Designing a minibinder against a mycobacterial prevent-host-death protein

The target is a prevent-host-death protein from Mycobacteriaceae, possibly one domain of it, and belongs to a family known as bacterial antitoxins. The site is a mostly helical surface, with a hydrophobic patch bordered by charged residues.

Target sequence: MVVLNPTRMRSITDAKTKFNALVSEAQAGQSAHIVSGANVVAHLVPATARIVDDANVLASMLQALVQREVDWIVADSKKNDGQFYSAGDVMGRALGWAWRTDAALFMQIVTDYIGLLAARIGRPLRRDESRALIRESLGAALTDGEVATADAHLARNWDEWMLDAH

Starting binder, 80 residues: SEFEEAMREFHEEIMEELEEKLEEVKESGGKKKSEELLAISEKVHEFIDEFDVPDELQEEYFKLLDEYFNLFLDFLEEYY

Here is the predicted structure of the unmutated complex.
């Protein structure tokens, strides 16, 4: 289960009871995630939501970007004895933006990225291999200190996220 | 070649459409245009999936995709 923003999750019962408050919060730009058990089953969003708050559009655009990056890495690795190097600043900008915006979003993009790459090469990536690739990508967009912080976050959360890598 | 024509079509059609829709979002004060942007995203997925890129055109292909994604990322960084 991917957790988008725990502070914005509301049970169905809570959403029913506090619906007017949720609508007011949405009008102020704060979307809500309606959950049933462990699953997000709906979203309450502003009527004037920006496109980047639309989970479907954001997910679709980021997935295409991940696919572009994986396609590059596989093609480039044929020239590098099978070693993986980041393609440039596009993936780093996306990961850097995500890291500065929402660490859970960052982890989701990393999980999708490493999962797709593993699927394309027919084996899981090693932890050190994956972290090196992510650090290289982030170096295009973040300061060295920010990269170290994001990498430490990745390391702390590796088992939770990467055991379920897609 | 067929791939060179596909790259030109991507540039002329998809990039122009994305620029127009992002500008419309900016002009509307961020009003949602999600169906139209999702349709653009699907065209991008289709473009990525449909062609075996000749080795000599790999750099040009990824540069073109980078133009698209940098435009999208410029928008994200400005408005999110």

The structures and binding effects described here are inferred by computation, and none has been observed experimentally.

The starting binder faces the target with its second and third helices. Helix 2 runs past target D54, V57, S60, M61, A64 and Q67, while helix 3 reaches target L58, M61, L65, R68, W72, V90, R93 and W97. Each candidate is compared with the parent sequence, meaning the best design so far. All mutations are in the binder.

1. L22Q with F75I on the target: probable severe impairment. Binder L22, in helix 1, has no lasting target contact, and F75 only grazes target V52. The candidate cannot be placed reliably on the target. Those contacts hardly explain the loss, though either residue might support the binder's own fold.

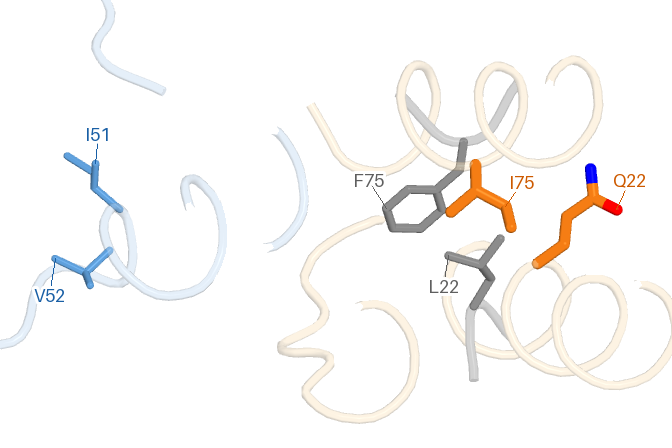
F75I and L22Q near target I51 and V52, with old side chains in gray, new ones in orange and target residues in blue. Here and below, any dashes link polar atoms that lie close in one sampled model; the text follows the consensus of the predictions, so the two can differ.

2. In this model, I48H, F69L and L73Q appear to leave the binder far worse at binding, with no dependable docking position. In the parent, I48 touches target A64 and Q67, F69 spans target A64, L65, R68 and V90, and L73 rests against target V90, R93 and A94. Shrinking one greasy side chain and making two polar plausibly weakens this layer, but their shares cannot be separated.

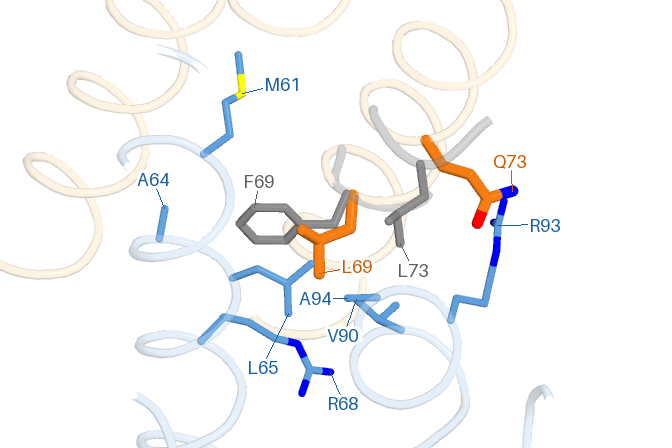
F69L and L73Q overlaid on the parent's pose, with target M61, A64, L65, R68, V90, R93 and A94.

3. Upon I48M and L76E, the complex is predicted to form much less readily, and its arrangement becomes uncertain. Methionine keeps binder position 48 hydrophobic beside target A64. Glutamate is the likelier problem, since it puts a charge where L76 nestles against target L58 and W97.

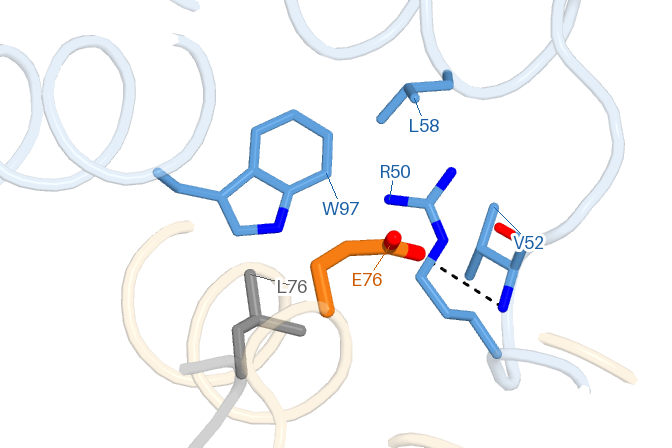
L76E with target R50, V52, L58 and W97.

4. L37K plus F69L on the target: probable major impairment. No trustworthy pose emerges. Binder L37 normally covers target V57 and M61, a nonpolar surface with little to offer a lysine's charge. The smaller leucine at 69 may also leave a gap, so either mutation could be responsible.

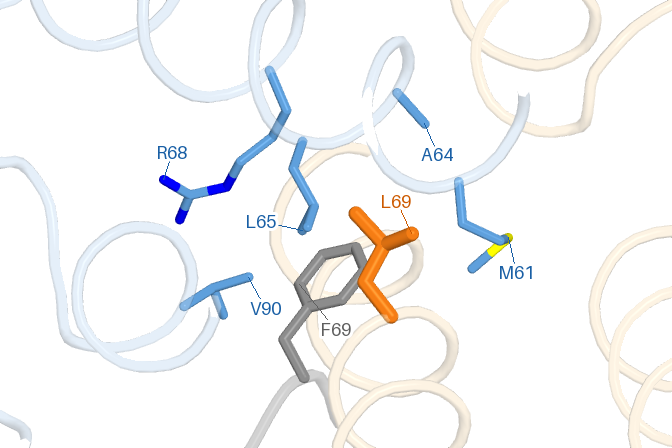
F69L with target M61, A64, L65, R68 and V90.

5. K32V, V44I and L73Q appear to make the modelled binder far worse at binding, again without a clear placement. Binder K32 and V44 only brush target D54 and A64, respectively. Suspicion falls more on L73Q, which brings a polar amide to target V90 and A94, although it is never tested alone.

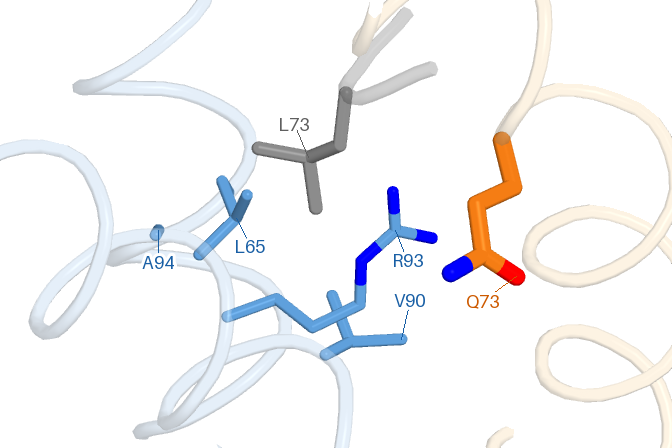
L73Q overlaid on the parent's pose, with target L65, V90, R93 and A94.

6. With K31L, D49H and Y80I, the complex is expected to form about as readily. Binder L31 picks up a faint contact with target D54. H49 still touches target Q67 but loses the aspartate's hydrogen bond, and I80 keeps target W97 while releasing V52. These edge positions seem tolerant, and the parent stays.

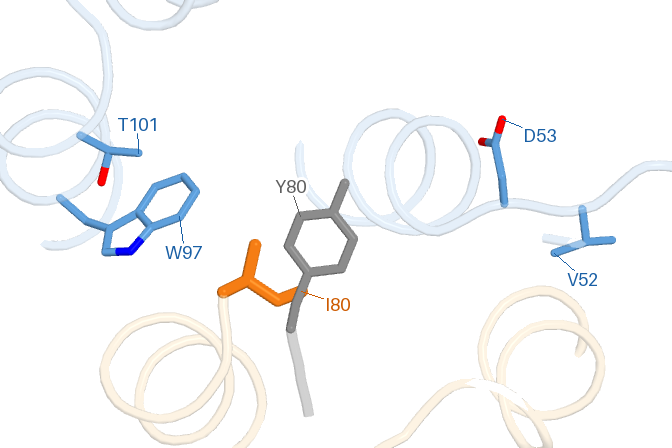
Y80I with target V52, D53, W97 and T101.

7. L65F on the target: probable wash. Binder L65 leans on target R68, whereas the phenylalanine only skims it. The larger ring finds no new partner, so the extra bulk apparently buys nothing, and it is not kept.

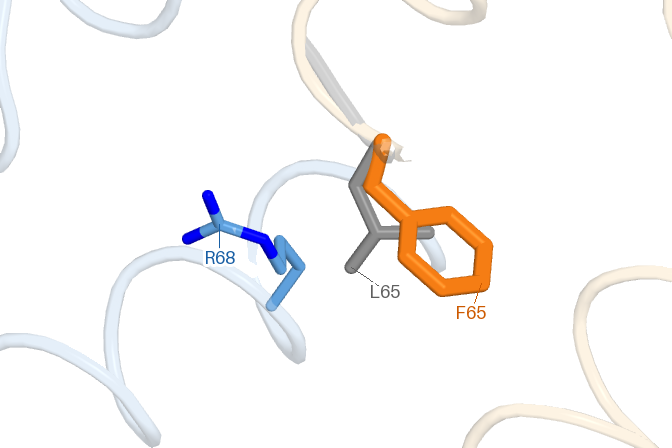
Binder L65F beside target R68.

8. In this model, F72L appears to leave the binder no better or worse at binding. Leucine meets target M61 just as phenylalanine does, suggesting that an aromatic ring is dispensable in this pose. The parent keeps F72.

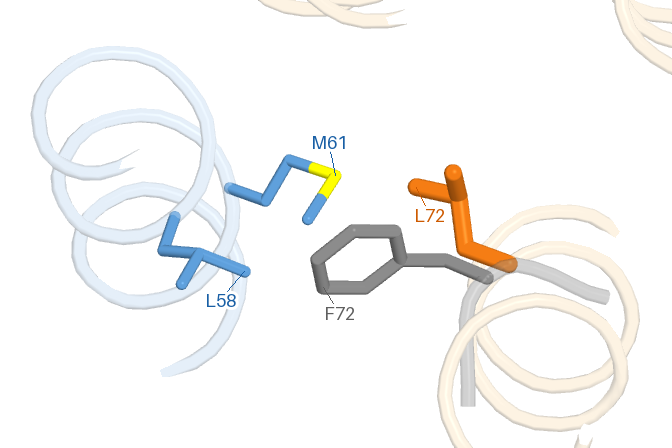
F72L with target L58 and M61.

9. Upon S41Y and F69E, the complex is predicted to form far less readily, with no settled geometry. Binder S41 hydrogen-bonds to target S60 and sits against M61, where tyrosine may be too large. Glutamate at 69 could in principle pair with target R68, but would probably bury its charge among target A64, L65 and V90.

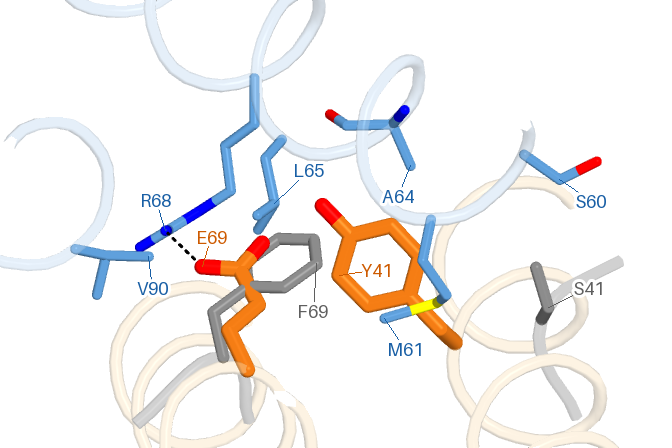
F69E and S41Y with target S60, M61, A64, L65, R68 and V90.

10. K33H, F62A and F72K on the target: probable heavy impairment. The model finds no convincing fit. Binder K33 has no regular target partner, but alanine removes the ring lying against target R68, D71 and W72, and lysine brings a charge to target M61. Either could be costly, and the starting design remains the parent.

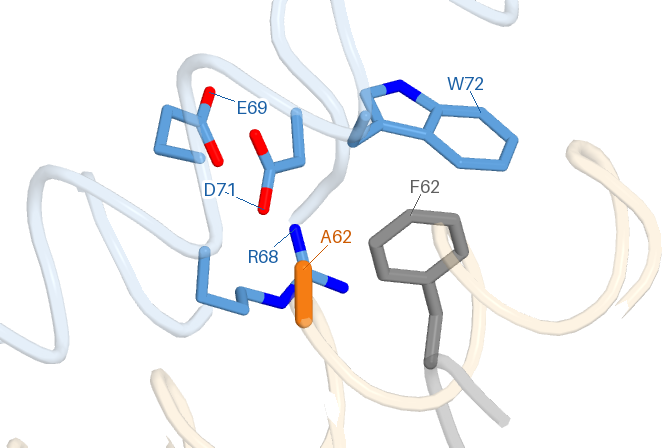
F62A overlaid on the parent's pose, with target R68, E69, D71 and W72.

11. E60L appears to leave the modelled binder better at binding, and this candidate becomes the parent. Neither residue at this helix 3 position holds a target contact, yet the pose shifts. Binder V44 and F69 gain target M61, and Y80 hydrogen-bonds to target D54. Meanwhile, binder H45 leaves target Q63, and I48 and D49 leave target Q67. The benefit looks indirect, perhaps arising from how the binder's helices sit together.

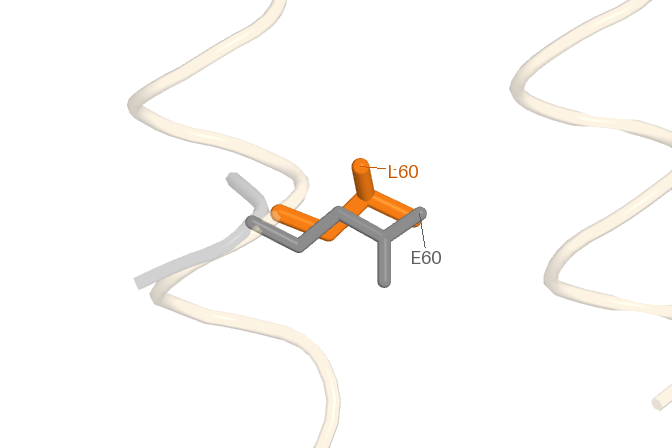
E60L, with no target residue close enough to be drawn.

12. Upon F62H and D66V, the complex is predicted to form more readily, and both are carried forward. Binder H62 keeps target W72 but loses R68 and D71. V66 keeps target V90 but gives up the salt bridge to R68. Elsewhere, binder E42 gains a salt bridge to target R50, L38 also reaches R50, and H45 settles against target S60. These helix 2 gains may outweigh the local losses, but neither mutation can be credited alone.

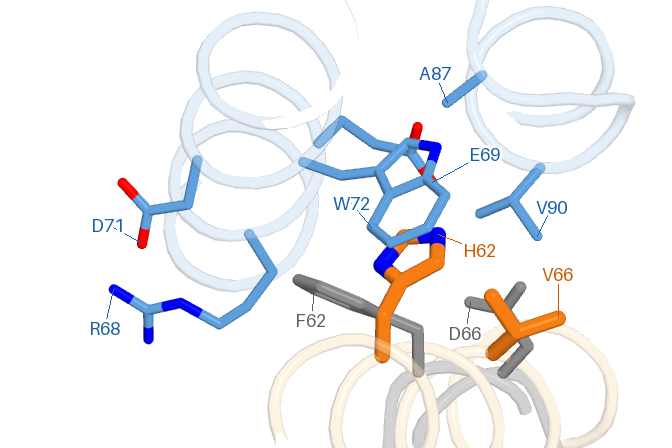
F62H and D66V with target R68, E69, D71, W72, A87 and V90.

13. L38K, L76H and E77D on the target: probable severe impairment. The docking position becomes unreliable. Binder L38 lies against target R50 and V52, where lysine would face a like charge. Histidine adds polarity by target L58 and W97, and aspartate shortens the side chain pairing with target R93. Any of these could contribute.

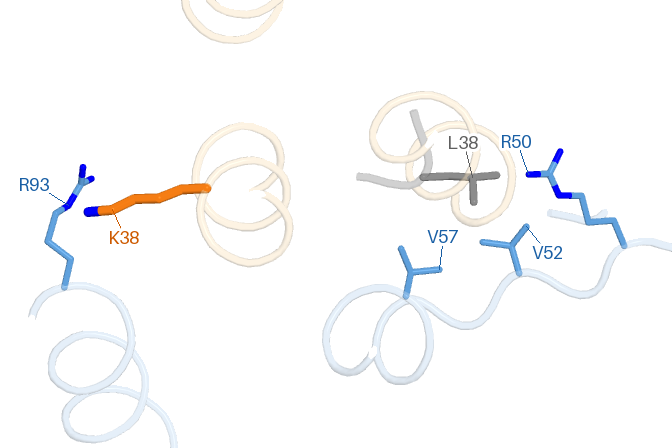
L38K overlaid on the parent's pose, with target R50, V52, V57 and R93.

14. In this model, S41A and V66D appear to leave binding about the same, so the parent stands. Binder A41 touches target M61 as the serine does. D66 restores the salt bridge to target R68, and H62 gains contact with R68, including a backbone hydrogen bond, while H45 loses target S60. A recovered salt bridge does not guarantee a net gain.

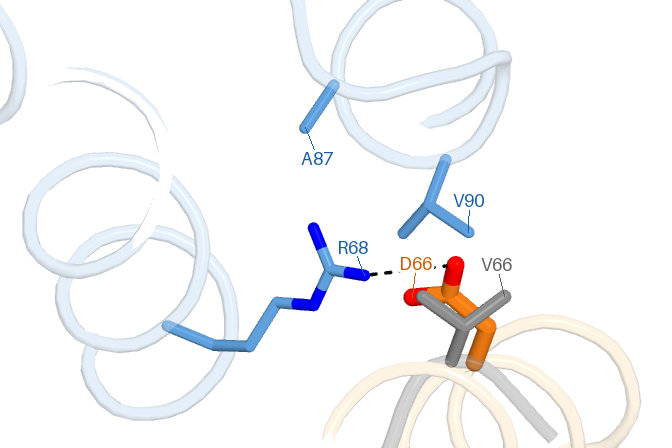
V66D with target R68, A87 and V90.

15. With F72Y and E77D, the complex is expected to form much less readily. Binder F72 by now touches target L58, M61 and L62. Tyrosine loses L62, and binder H45 slips off target S60. D77 retains the salt bridge to target R93, so a hydroxyl in a greasy pocket is the more tempting explanation, though the shorter acid may matter too.

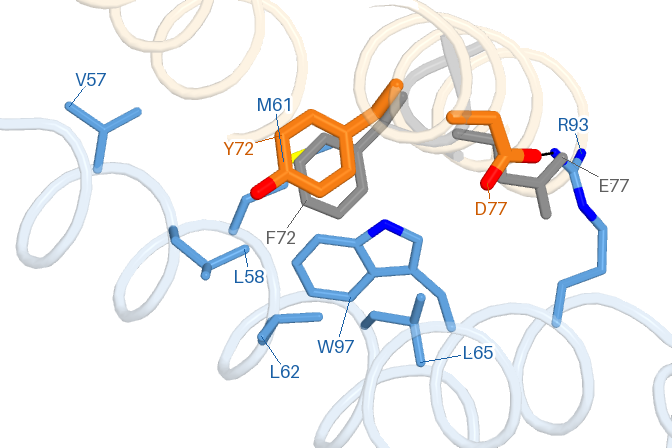
F72Y and E77D with target V57, L58, M61, L62, L65, R93 and W97.

16. F72Y, D74W and L76K on the target: probable major impairment. No credible pose remains. Besides repeating the tyrosine, this candidate removes the acid that pairs binder position 74 with target R93 and places a charge by target L58 and W97. Both polar and hydrophobic contacts are probably disturbed.

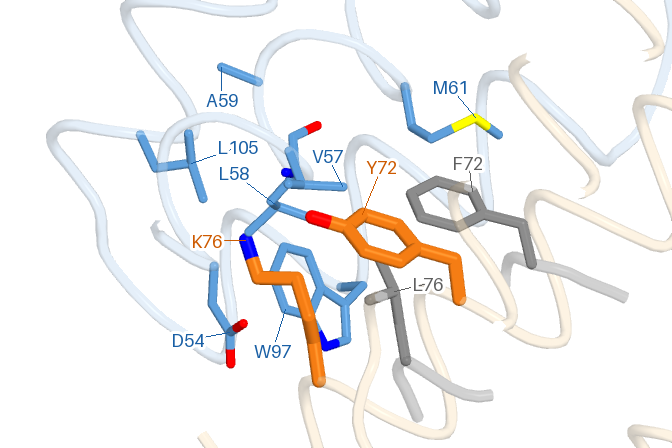
F72Y and L76K overlaid on the parent's pose, with target D54, V57, L58, A59, M61, W97 and L105.

17. S41A, V44I and F72M appear to leave the modelled binder far worse at binding. Binder A41 and M72 still touch target M61, but M72 loses target L58 and L62, and both I44 and F69 disengage from M61. Binder L37 trades target D54 for M61, H45 leaves target S60, and N70 gains a backbone hydrogen bond with target R93. Looser packing around M61 is a plausible cause, so staying hydrophobic may not be enough.

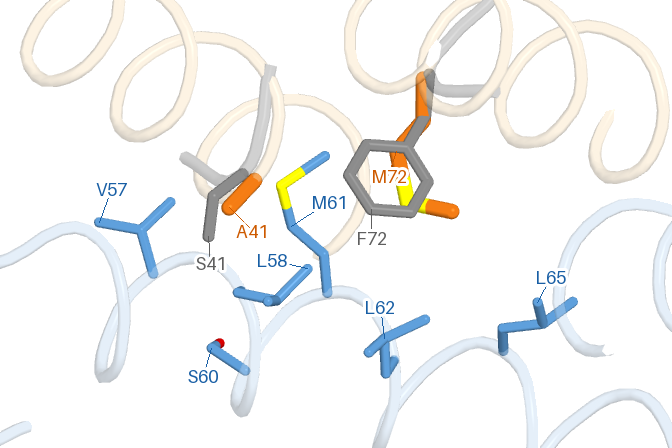
F72M and S41A with target V57, L58, S60, M61, L62 and L65.

18. Upon F10L, L22Y and V66D, the complex is predicted to form more readily, and all three are kept. Binder D66 regains its salt bridge to target R68 while holding V90, and H62 again contacts and hydrogen-bonds to R68. Positions 10 and 22, in helix 1, stay off the target. The same R68 contacts bring no net gain in candidate 14, so helix 1 may help indirectly, but nothing isolates its effect.

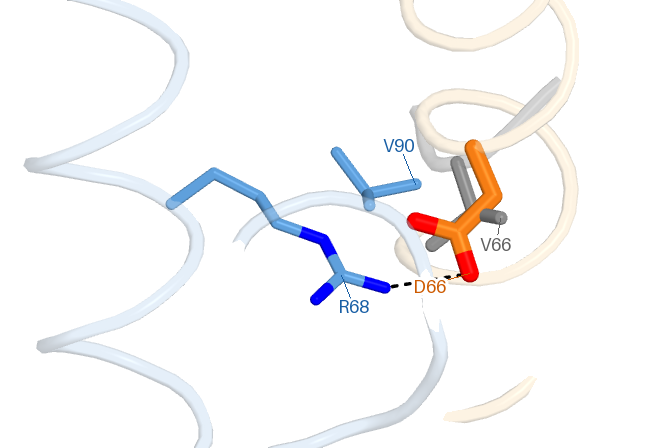
V66D with target R68 and V90.

Candidate 18 is the best design overall, with a confidently modelled interface and far better predicted binding than the start. It carries F10L, L22Y, E60L and F62H, with position 66 back at aspartate.

Final sequence: SEFEEAMRELHEEIMEELEEKYEEVKESGGKKKSEELLAISEKVHEFIDEFDVPDELQELYHKLLDEYFNLFLDFLEEYY

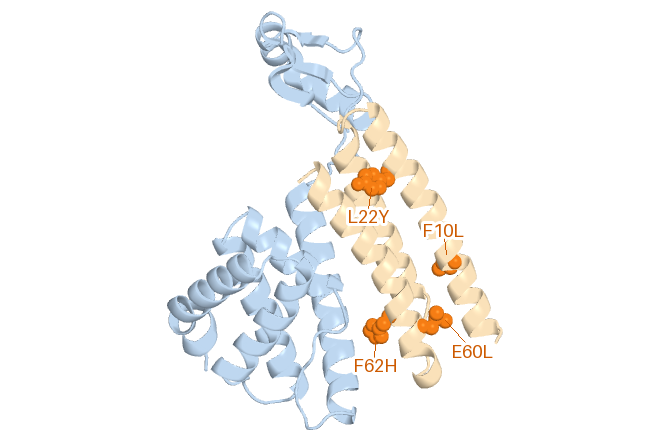
The final complex, with the target in pale blue, the binder in pale orange and side chains that differ from the start as orange spheres.

For this target, the predictions favor a well-fitted hydrophobic center. Binder F69 and F72 cover the patch around target M61, helped by I40, V44 and a small residue at 41. Binder L37 covers target V57, L73 meets target V90 and A94, and L76 meets target L58 and W97. Leucine is tolerated at binder position 72 in the starting pose, but phenylalanine is the safer choice.

At the rim, the favored design sets acids against the target's arginines: binder E42 with R50, D66 with R68, and D74 and E77 with R93. Binder H62 lies by target R68 and W72, while S34 and Y80 hydrogen-bond to target D54. Position 66 also accepts valine, and positions away from the interface, such as 60, are worth exploring.

The predictions argue against charged or polar replacements at binder positions 37, 38, 69, 72, 73 and 76, and against shrinking F69 or adding bulk at 41. Those warnings come from combined mutations, so they are firmer as a pattern than for any single position.